Mutating a nanobody against a Bacillus cereus ArsR/SmtB regulator

The starting design was a nanobody with all three CDR loops set against an ArsR/SmtB family transcription factor from Bacillus cereus. The structures and binding effects described here came from computation, with no measurement behind them. Numbering runs sequentially along each chain, without an antibody scheme.

Target: MSNWYILGLLGNSTRLSIVCKLITYGSLSVSDLSKQTRITEDLIVQHLRKLAFGNIVISERIGKRLHFKIKDNKSIEIIKVLGLLN

Starting nanobody: QVQLQESGGGLVQAGGSLKLSCTASGLDFDDYAMGWFRQIARKKREFVASISSTGSTTNYLDSVKGRFIISRDDAKNTLYLQMNSLKPEDTAVYYCAALEYGLGGISGLVEKYWGQGTQVTVSS

A model of the two together, with the target as the first chain:
């Protein structure tokens, strides 16, 4: 996935919020992301699909729960450099 | 072991009401959207109602909209279906389902766990 495409994915406020929460907490379910971002589960899923297609996030199963975490270290470094973690 | 156990079914006259309950164990209830489905004899299981994991979004089969109310109590790990103004065509086995959020499917929801079902019979 090109660096242009990664930057485009991170340039959306909803996707940025999701990515920041995943960096902060390590991994989260859709329900946890919805609670942490105050974004509906349906929209969380829509944006996670885009992030997963861009290889920014990956799913993992922790016990009986499906969680999502950051796969792409470049996205983590971009977020840190821009000072977007609170 | 994940278990979903429905209760509250029975026989009721047309125009009457029933409230179904579904108690969940062995899962983290607040991570799941929940749904009610029904199966009329020799027909496919059909969607009745769903409620999101946070409770913020509900959806209903058009024919039950305004008559049925889905709700959840996460403290009790219990899903409810208040069924009002019941009609003979509502006669079915009603199933509780836990719906997992993922990246597949139309809404990202997949029926992952099913209950055993409870019979609702509406007499004319």
């Amino acid at each position: 996935m090109s660096n242009w495409y990664i930057l485009g994915l991170l340039g959306n406020s909803t996707r940025l919020s999701i990515v920041c929460k995943l960096i902060t907490y390590g991994s989260l379910s859709v329900s946890d992301l919805s609670k942490q971002t105050r974004i509906t589960e349906d929209l969380i899923v829509q944006h996670l699909r885009k992030l997963a297609f861009g290889n920014i996030v990956i799913s993992e199963r922790i016990g009986k729960r499906l969680h999502f975490k950051i796969k792409d270290n470049k996205s983590i470094e971009i977020i840190k450099v821009l000072g977007l973690l609170n | 072991q994940v278990q979903l156990q429905e209760s509250g079914g029975g026989l009721v006259q047309a125009g009457g009401s029933l409230k179904l309950s579904c108690t969940a164990s062995g899962l983290d209830f607040d991570d799941y959207a929940m749904g009610w489905f029904r199966q009329i004899a020799r027909k496919k299981r059909e969607f009745v109602a769903s409620i999101s994991s946070t409770g913020s979004t509900t959806n209903y089969l058009d024919s039950v909209k305004g008559r049925f109310i889905i709700s959840r109590d996460d403290a009790k790990n219990t899903l409810y279906l208040q069924m009002n103004s019941l009609k003979p065509e509502d006669t079915a086995v009603y199933y509780c389902a836990a719906l997992e959020y993922g990246l597949g499917g139309i809404s990202g929801l997949v029926e992952k766990y099913w209950g055993q079902g409870t019979q609702v019979t509406v007499s004319s």

In CDR1, the binder's D28, D30 and D31 formed salt bridges with the target's K35 and R65. In CDR2, S53 and T54 hydrogen bonded to the target's E41. CDR3 supplied E100, paired with the target's R61, and Y101 and L103, which lay against the target's helices. Each trial mutated the best design so far, called the template.

Trial 1 was G26→V in CDR1, where the glycine only grazed the target's K64. The variant ranked better and became the template. Valine was no more engaged with K64, but the binder's D31 gained a backbone hydrogen bond to the target's S31. Valine allows fewer backbone shapes than glycine, so it may have steadied the loop.

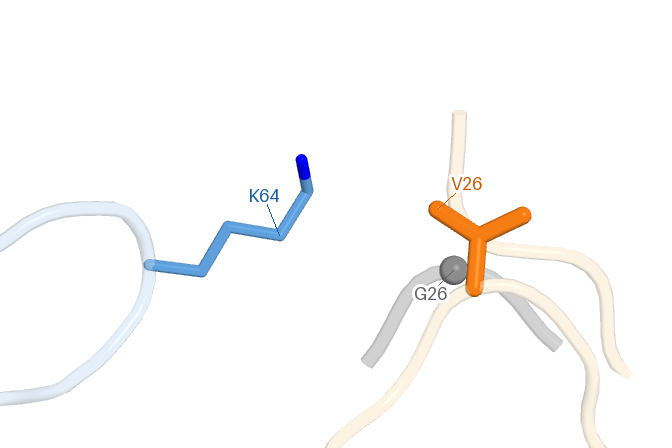
G26→V near the target's K64, with the old side chain gray, the new one orange and target residues blue. Here and below, any dashes link polar atoms that lie close in one sampled model; the text goes by what most predictions agree on, which may be fewer bonds.

Trial 2 tried S52→R in CDR2, replacing a serine that brushed the target's E41. Predicted affinity decreased sharply, and the complex could not be modelled reliably. Arginine's charge suits this acidic patch, but its long side chain may not have fitted this template.

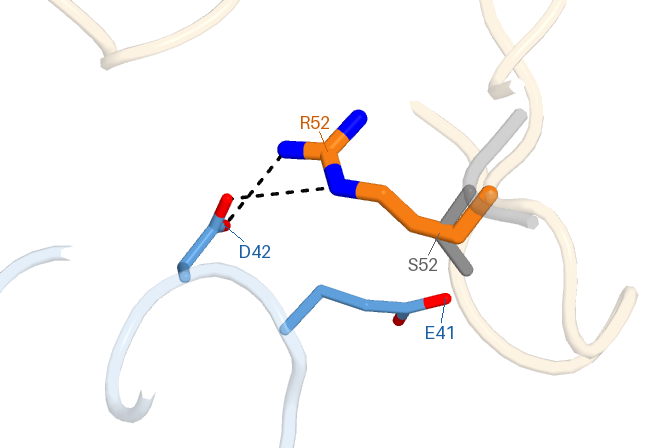
S52→R beside the target's E41 and D42.

Trial 3 combined T54→N in CDR2 with G105→Y in CDR3. The threonine rested on the target's K35 and E41 and hydrogen bonded to E41, while the glycine's backbone bonded to the target's R49. The pair ranked far worse and gave no dependable pose. Either mutation could have disturbed those bonds.

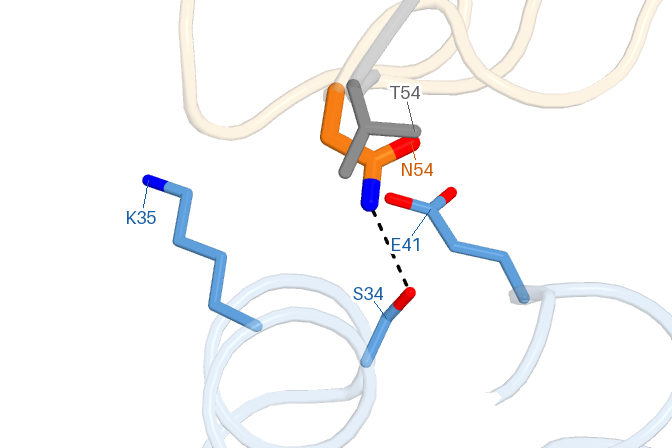
T54→N with the target's S34, K35 and E41.

Trial 4 made Y101→D in CDR3, where the ring lay against the target's V30 and E41. This was expected to hurt badly, and the binding pose became uncertain. Aspartate probably failed both by covering less surface and by bringing a negative charge near E41.

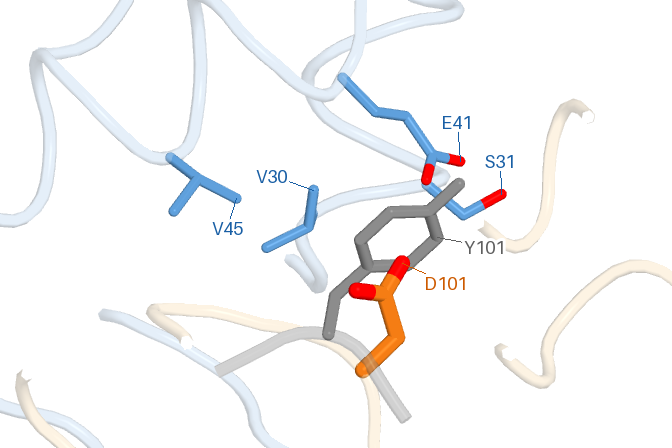
Y101→D among the target's V30, S31, E41 and V45.

Trial 5 paired two CDR3 mutations, G108→F and Y113→W. The glycine lightly touched the target's V45 and R49, and the tyrosine just reached its K64. Predicted affinity fell steeply, with no convincing placement of the binder. Both mutations added bulk, and their effects could not be separated.

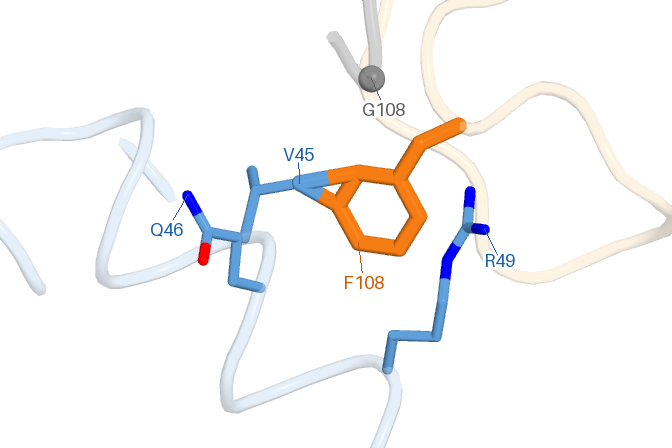
G108→F facing the target's V45, Q46 and R49.

Trial 6 put G108→D alone at that same glycine beside the target's V45 and R49. It ranked far worse and left no trustworthy pose. A salt bridge to R49 was chemically plausible, but the loop may have needed glycine's small size or backbone freedom.

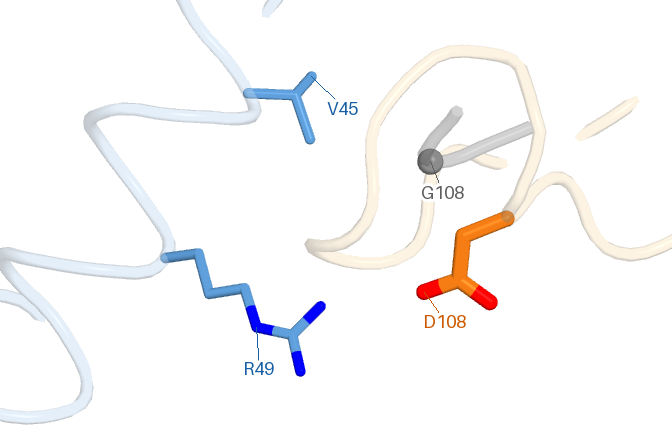
G108→D near the target's V45 and R49.

Trial 7 was Y32→D in CDR1, replacing a tyrosine hydrogen bonded to the backbone of the target's K64. The mutation was expected to hurt greatly, and no clear binding mode emerged. Aspartate was probably too short to make that bond, and it added charge to an already acidic loop.

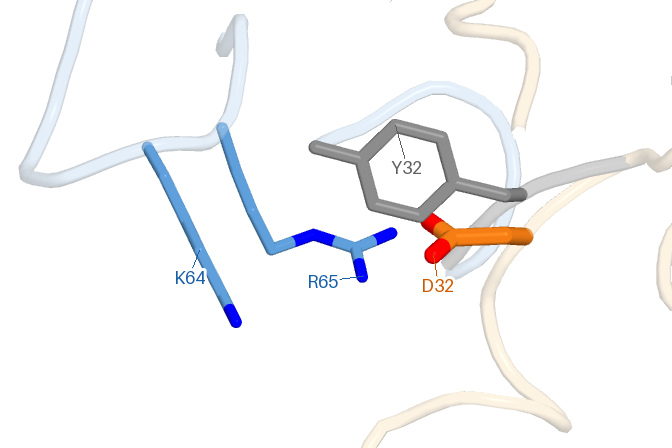
Y32→D next to the target's K64 and R65.

Trial 8 tested S107→D in CDR3, where serine skimmed the target's D42, V45 and R49. Predicted affinity was essentially unchanged, and the template was kept. Aspartate made the same faint contacts, perhaps sitting too far out for either charged neighbor to matter much.

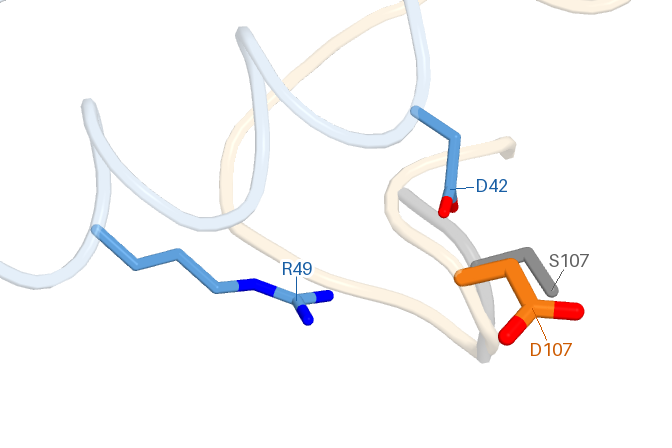
S107→D with the target's D42 and R49.

Trial 9 made E100→S in CDR3, at the glutamate paired with the target's R61. The variant ranked much worse and could not be placed with confidence. Serine has neither the reach nor the charge for that salt bridge, which likely helped anchor the loop.

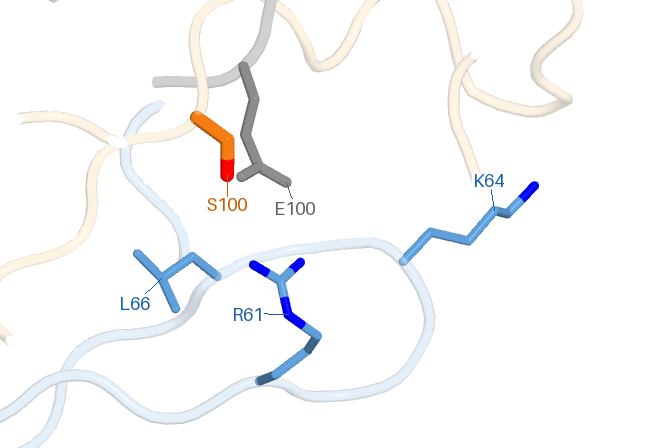
E100→S near the target's R61, K64 and L66.

Trial 10 combined D31→Y in CDR1 with S52→R in CDR2. The aspartate hydrogen bonded to the target's S29 and S31 and formed a salt bridge with R65, but also sat near the target's like-charged D32. The serine only brushed the target's E41. Predicted affinity increased greatly, and both mutations entered the template.

The binder's Y31 lay against the target's S29 and R65, kept the backbone bond to S31 and hydrogen bonded to the backbone of L66. The binder's R52 rested on the target's E41 and formed a salt bridge with D42. Elsewhere in the binder, S56 gained a hydrogen bond to E41, while V2 and D28 lost packing against the target's K64 and R65, respectively. Since S52→R alone had ranked far worse on the same template, its effect depended on context. Tyrosine may have seated the binder so that arginine could fit, while relieving repulsion from the target's D32. D31→Y was never tested alone.

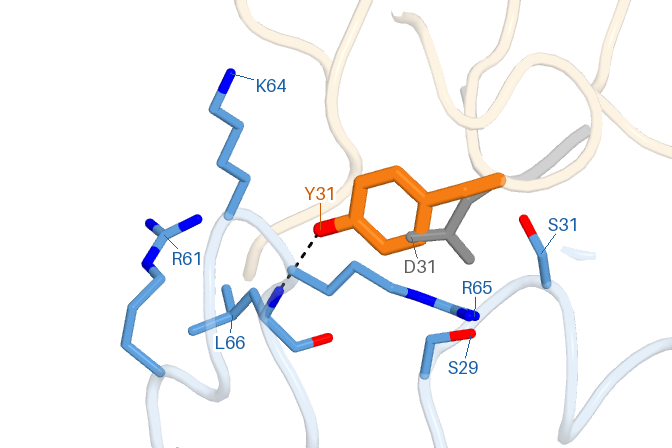
D31→Y among the target's S29, S31, R61, K64, R65 and L66.

Trial 11 tried T54→S in CDR2, where threonine packed against the target's K35 and E41 and hydrogen bonded to E41. This was expected to help and was carried forward. Serine kept the backbone and side-chain bonds to E41, although the packing disappeared and the binder's S53 lost its backbone bond to E41. The hydroxyl seemed to be the useful part, and dropping the methyl may have eased crowding.

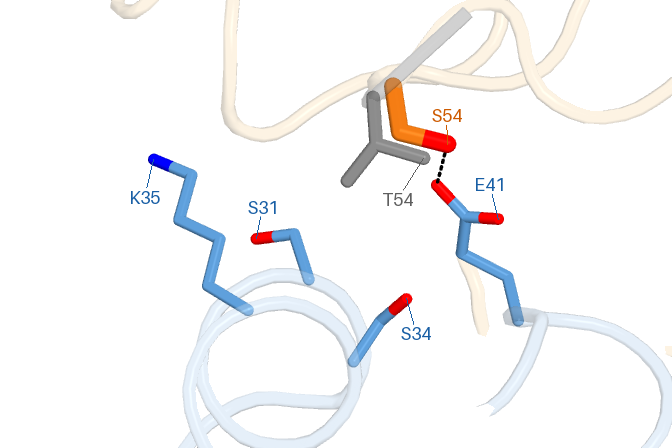
T54→S with the target's S31, S34, K35 and E41.

Trial 12 made G105→Q in CDR3, at the glycine whose backbone bonded to the target's R49. It ranked far worse. Glutamine held no lasting contact with the target. The binder's Y101 picked up contacts with the target's D42 and V45, while its K112 lost a hydrogen bond that the template made to the target's K64 backbone. A side chain here probably reshaped the loop, which could also explain the earlier result with G105→Y.

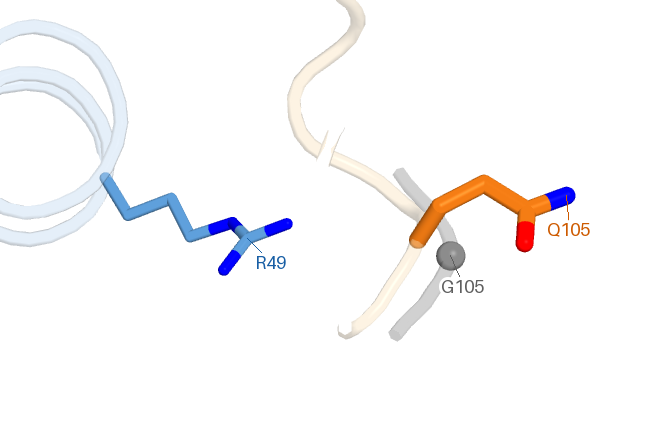
G105→Q beside the target's R49.

Trial 13 was Y31→G in CDR1, where the tyrosine lay on the target's S29 and R65 and bonded to its L66 backbone. A large decrease in predicted affinity followed, and the pose was no longer reliable. Glycine could replace neither ring nor hydroxyl, suggesting that tyrosine did more than remove aspartate's charge.

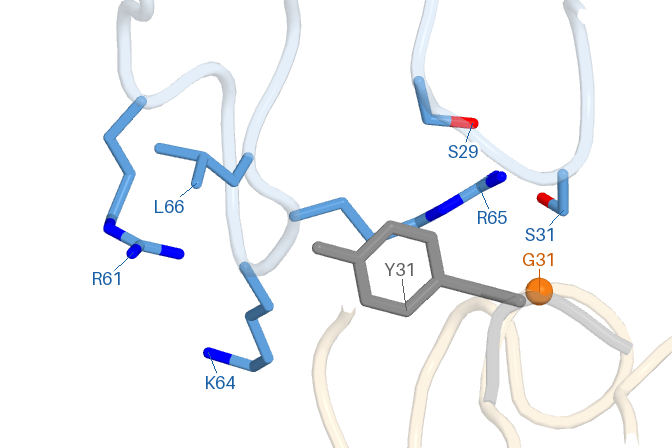
Y31→G with the target's S29, S31, R61, K64, R65 and L66.

Trial 14 tested Y101→T at the CDR3 ring covering the target's V30 and E41. It was expected to hurt severely. Threonine reached only V30. The binder's D30 and R52 gained salt bridges to the target's R65 and E41, respectively, but its S54 lost its bonds to E41 and its K112 lost the bond to the target's K64. With both aspartate and neutral threonine faring poorly, the ring's breadth probably mattered.

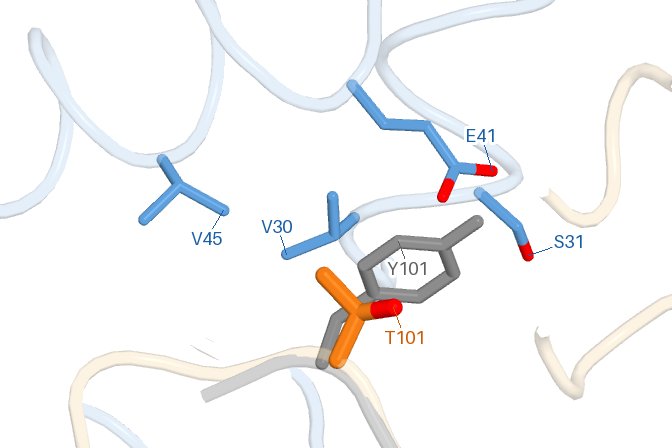
Y101→T among the target's V30, S31, E41 and V45.

Trial 15 joined S56→L in CDR2 with K112→Y in CDR3. The serine hydrogen bonded to the target's E41, and the lysine bonded to the target's K64 backbone while sitting near the like-charged R61. The pair ranked far worse, without a credible pose. Leucine could not make serine's side-chain bond, and any relief of repulsion at R61 was evidently insufficient, but neither mutation was isolated.

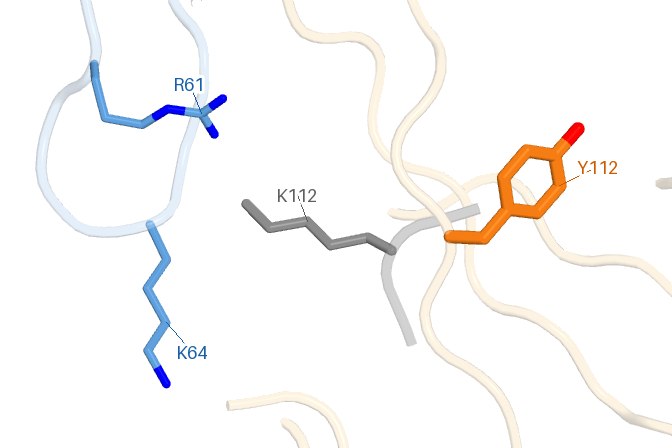
K112→Y, laid onto the template's pose, near the target's R61 and K64.

Trial 16 made R52→L in CDR2, at the arginine paired with the target's D42. Predicted affinity decreased heavily. Leucine packed against the target's E41 with no salt bridge, and the binder's K112 lost its bond to the target's K64. With Y31 present in the binder, this position apparently needed charge and not merely bulk.

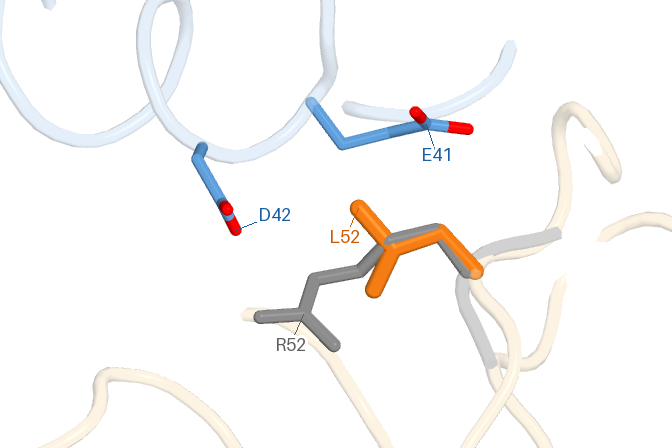
R52→L beside the target's E41 and D42.

Trial 17 tried S53→H in CDR2, where serine hydrogen bonded to the target's E41. The variant ranked much worse. Histidine only grazed the target's S31 and E41, and the binder's S54 lost its backbone bond to E41. In CDR1, D30 swapped the target's K35 for R65, and Y31 came off the target's S29. New CDR3 contacts with the target's V45 and R49 did not compensate. The ring was probably too large and shifted the surrounding loops.

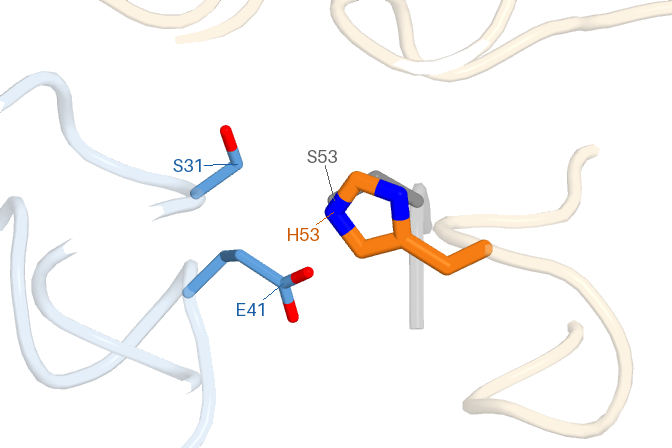
S53→H near the target's S31 and E41.

Trial 18 was G108→Y, at the CDR3 glycine that skirted the target's V45 and R49. This was expected to hurt substantially. Tyrosine packed against both residues, while the binder's K112 lost its bond to the target's K64. The added packing did not explain the outcome, but every replacement tried here fared badly, suggesting that the loop's shape relied on glycine.

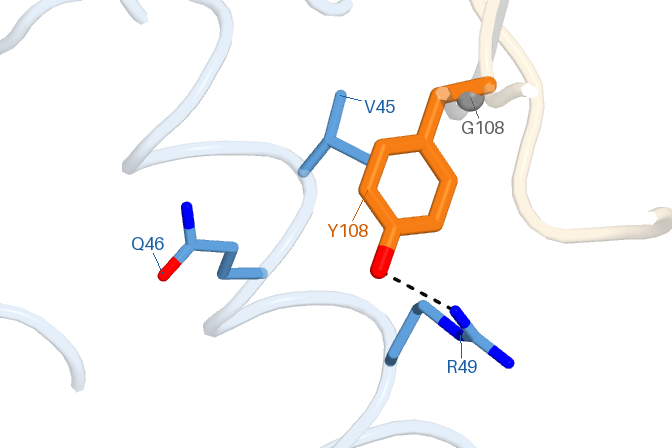
G108→Y facing the target's V45, Q46 and R49.

The best design was the template from trial 11, carrying G26→V, D31→Y, S52→R and T54→S. It ranked far better than the start, and its interface was predicted with confidence.

Final nanobody: QVQLQESGGGLVQAGGSLKLSCTASVLDFDYYAMGWFRQIARKKREFVASIRSSGSTTNYLDSVKGRFIISRDDAKNTLYLQMNSLKPEDTAVYYCAALEYGLGGISGLVEKYWGQGTQVTVSS

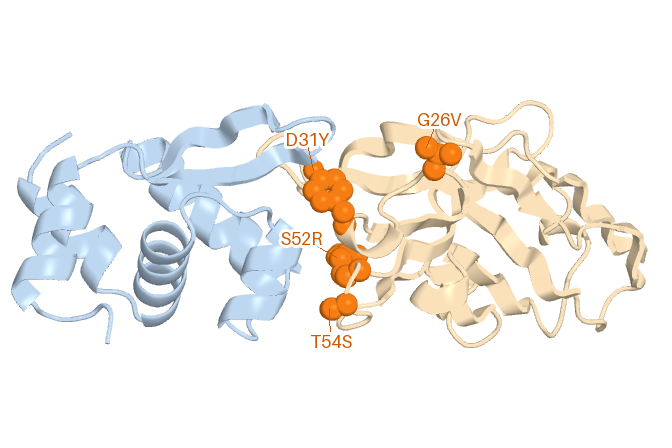
The final complex, with the target pale blue, the binder pale orange and side chains that differ from the start as orange spheres.

Against the target's acidic E41 and D42, the predictions favored small hydroxyl side chains at binder positions 53 and 54, plus arginine at 52 when accompanied by tyrosine at 31. That tyrosine covered the target's S29 and R65 and reached its L66 backbone. They also favored the binder's Y101 over the target's V30 and E41, E100 opposite the target's R61, and tyrosine over aspartate at binder position 32. Valine at binder position 26 seemed to help indirectly.

The binder's D28 and D30 met the target's R65 and K35, and its L103 lay on the target's L48, R49 and F68, but these were never varied. Its S56 also bonded to the target's E41, though it was never mutated alone. The predictions argued against shrinking the binder's interface tyrosines, removing the charges of R52 or E100, enlarging S53, or replacing G105 and G108 beside the target's R49.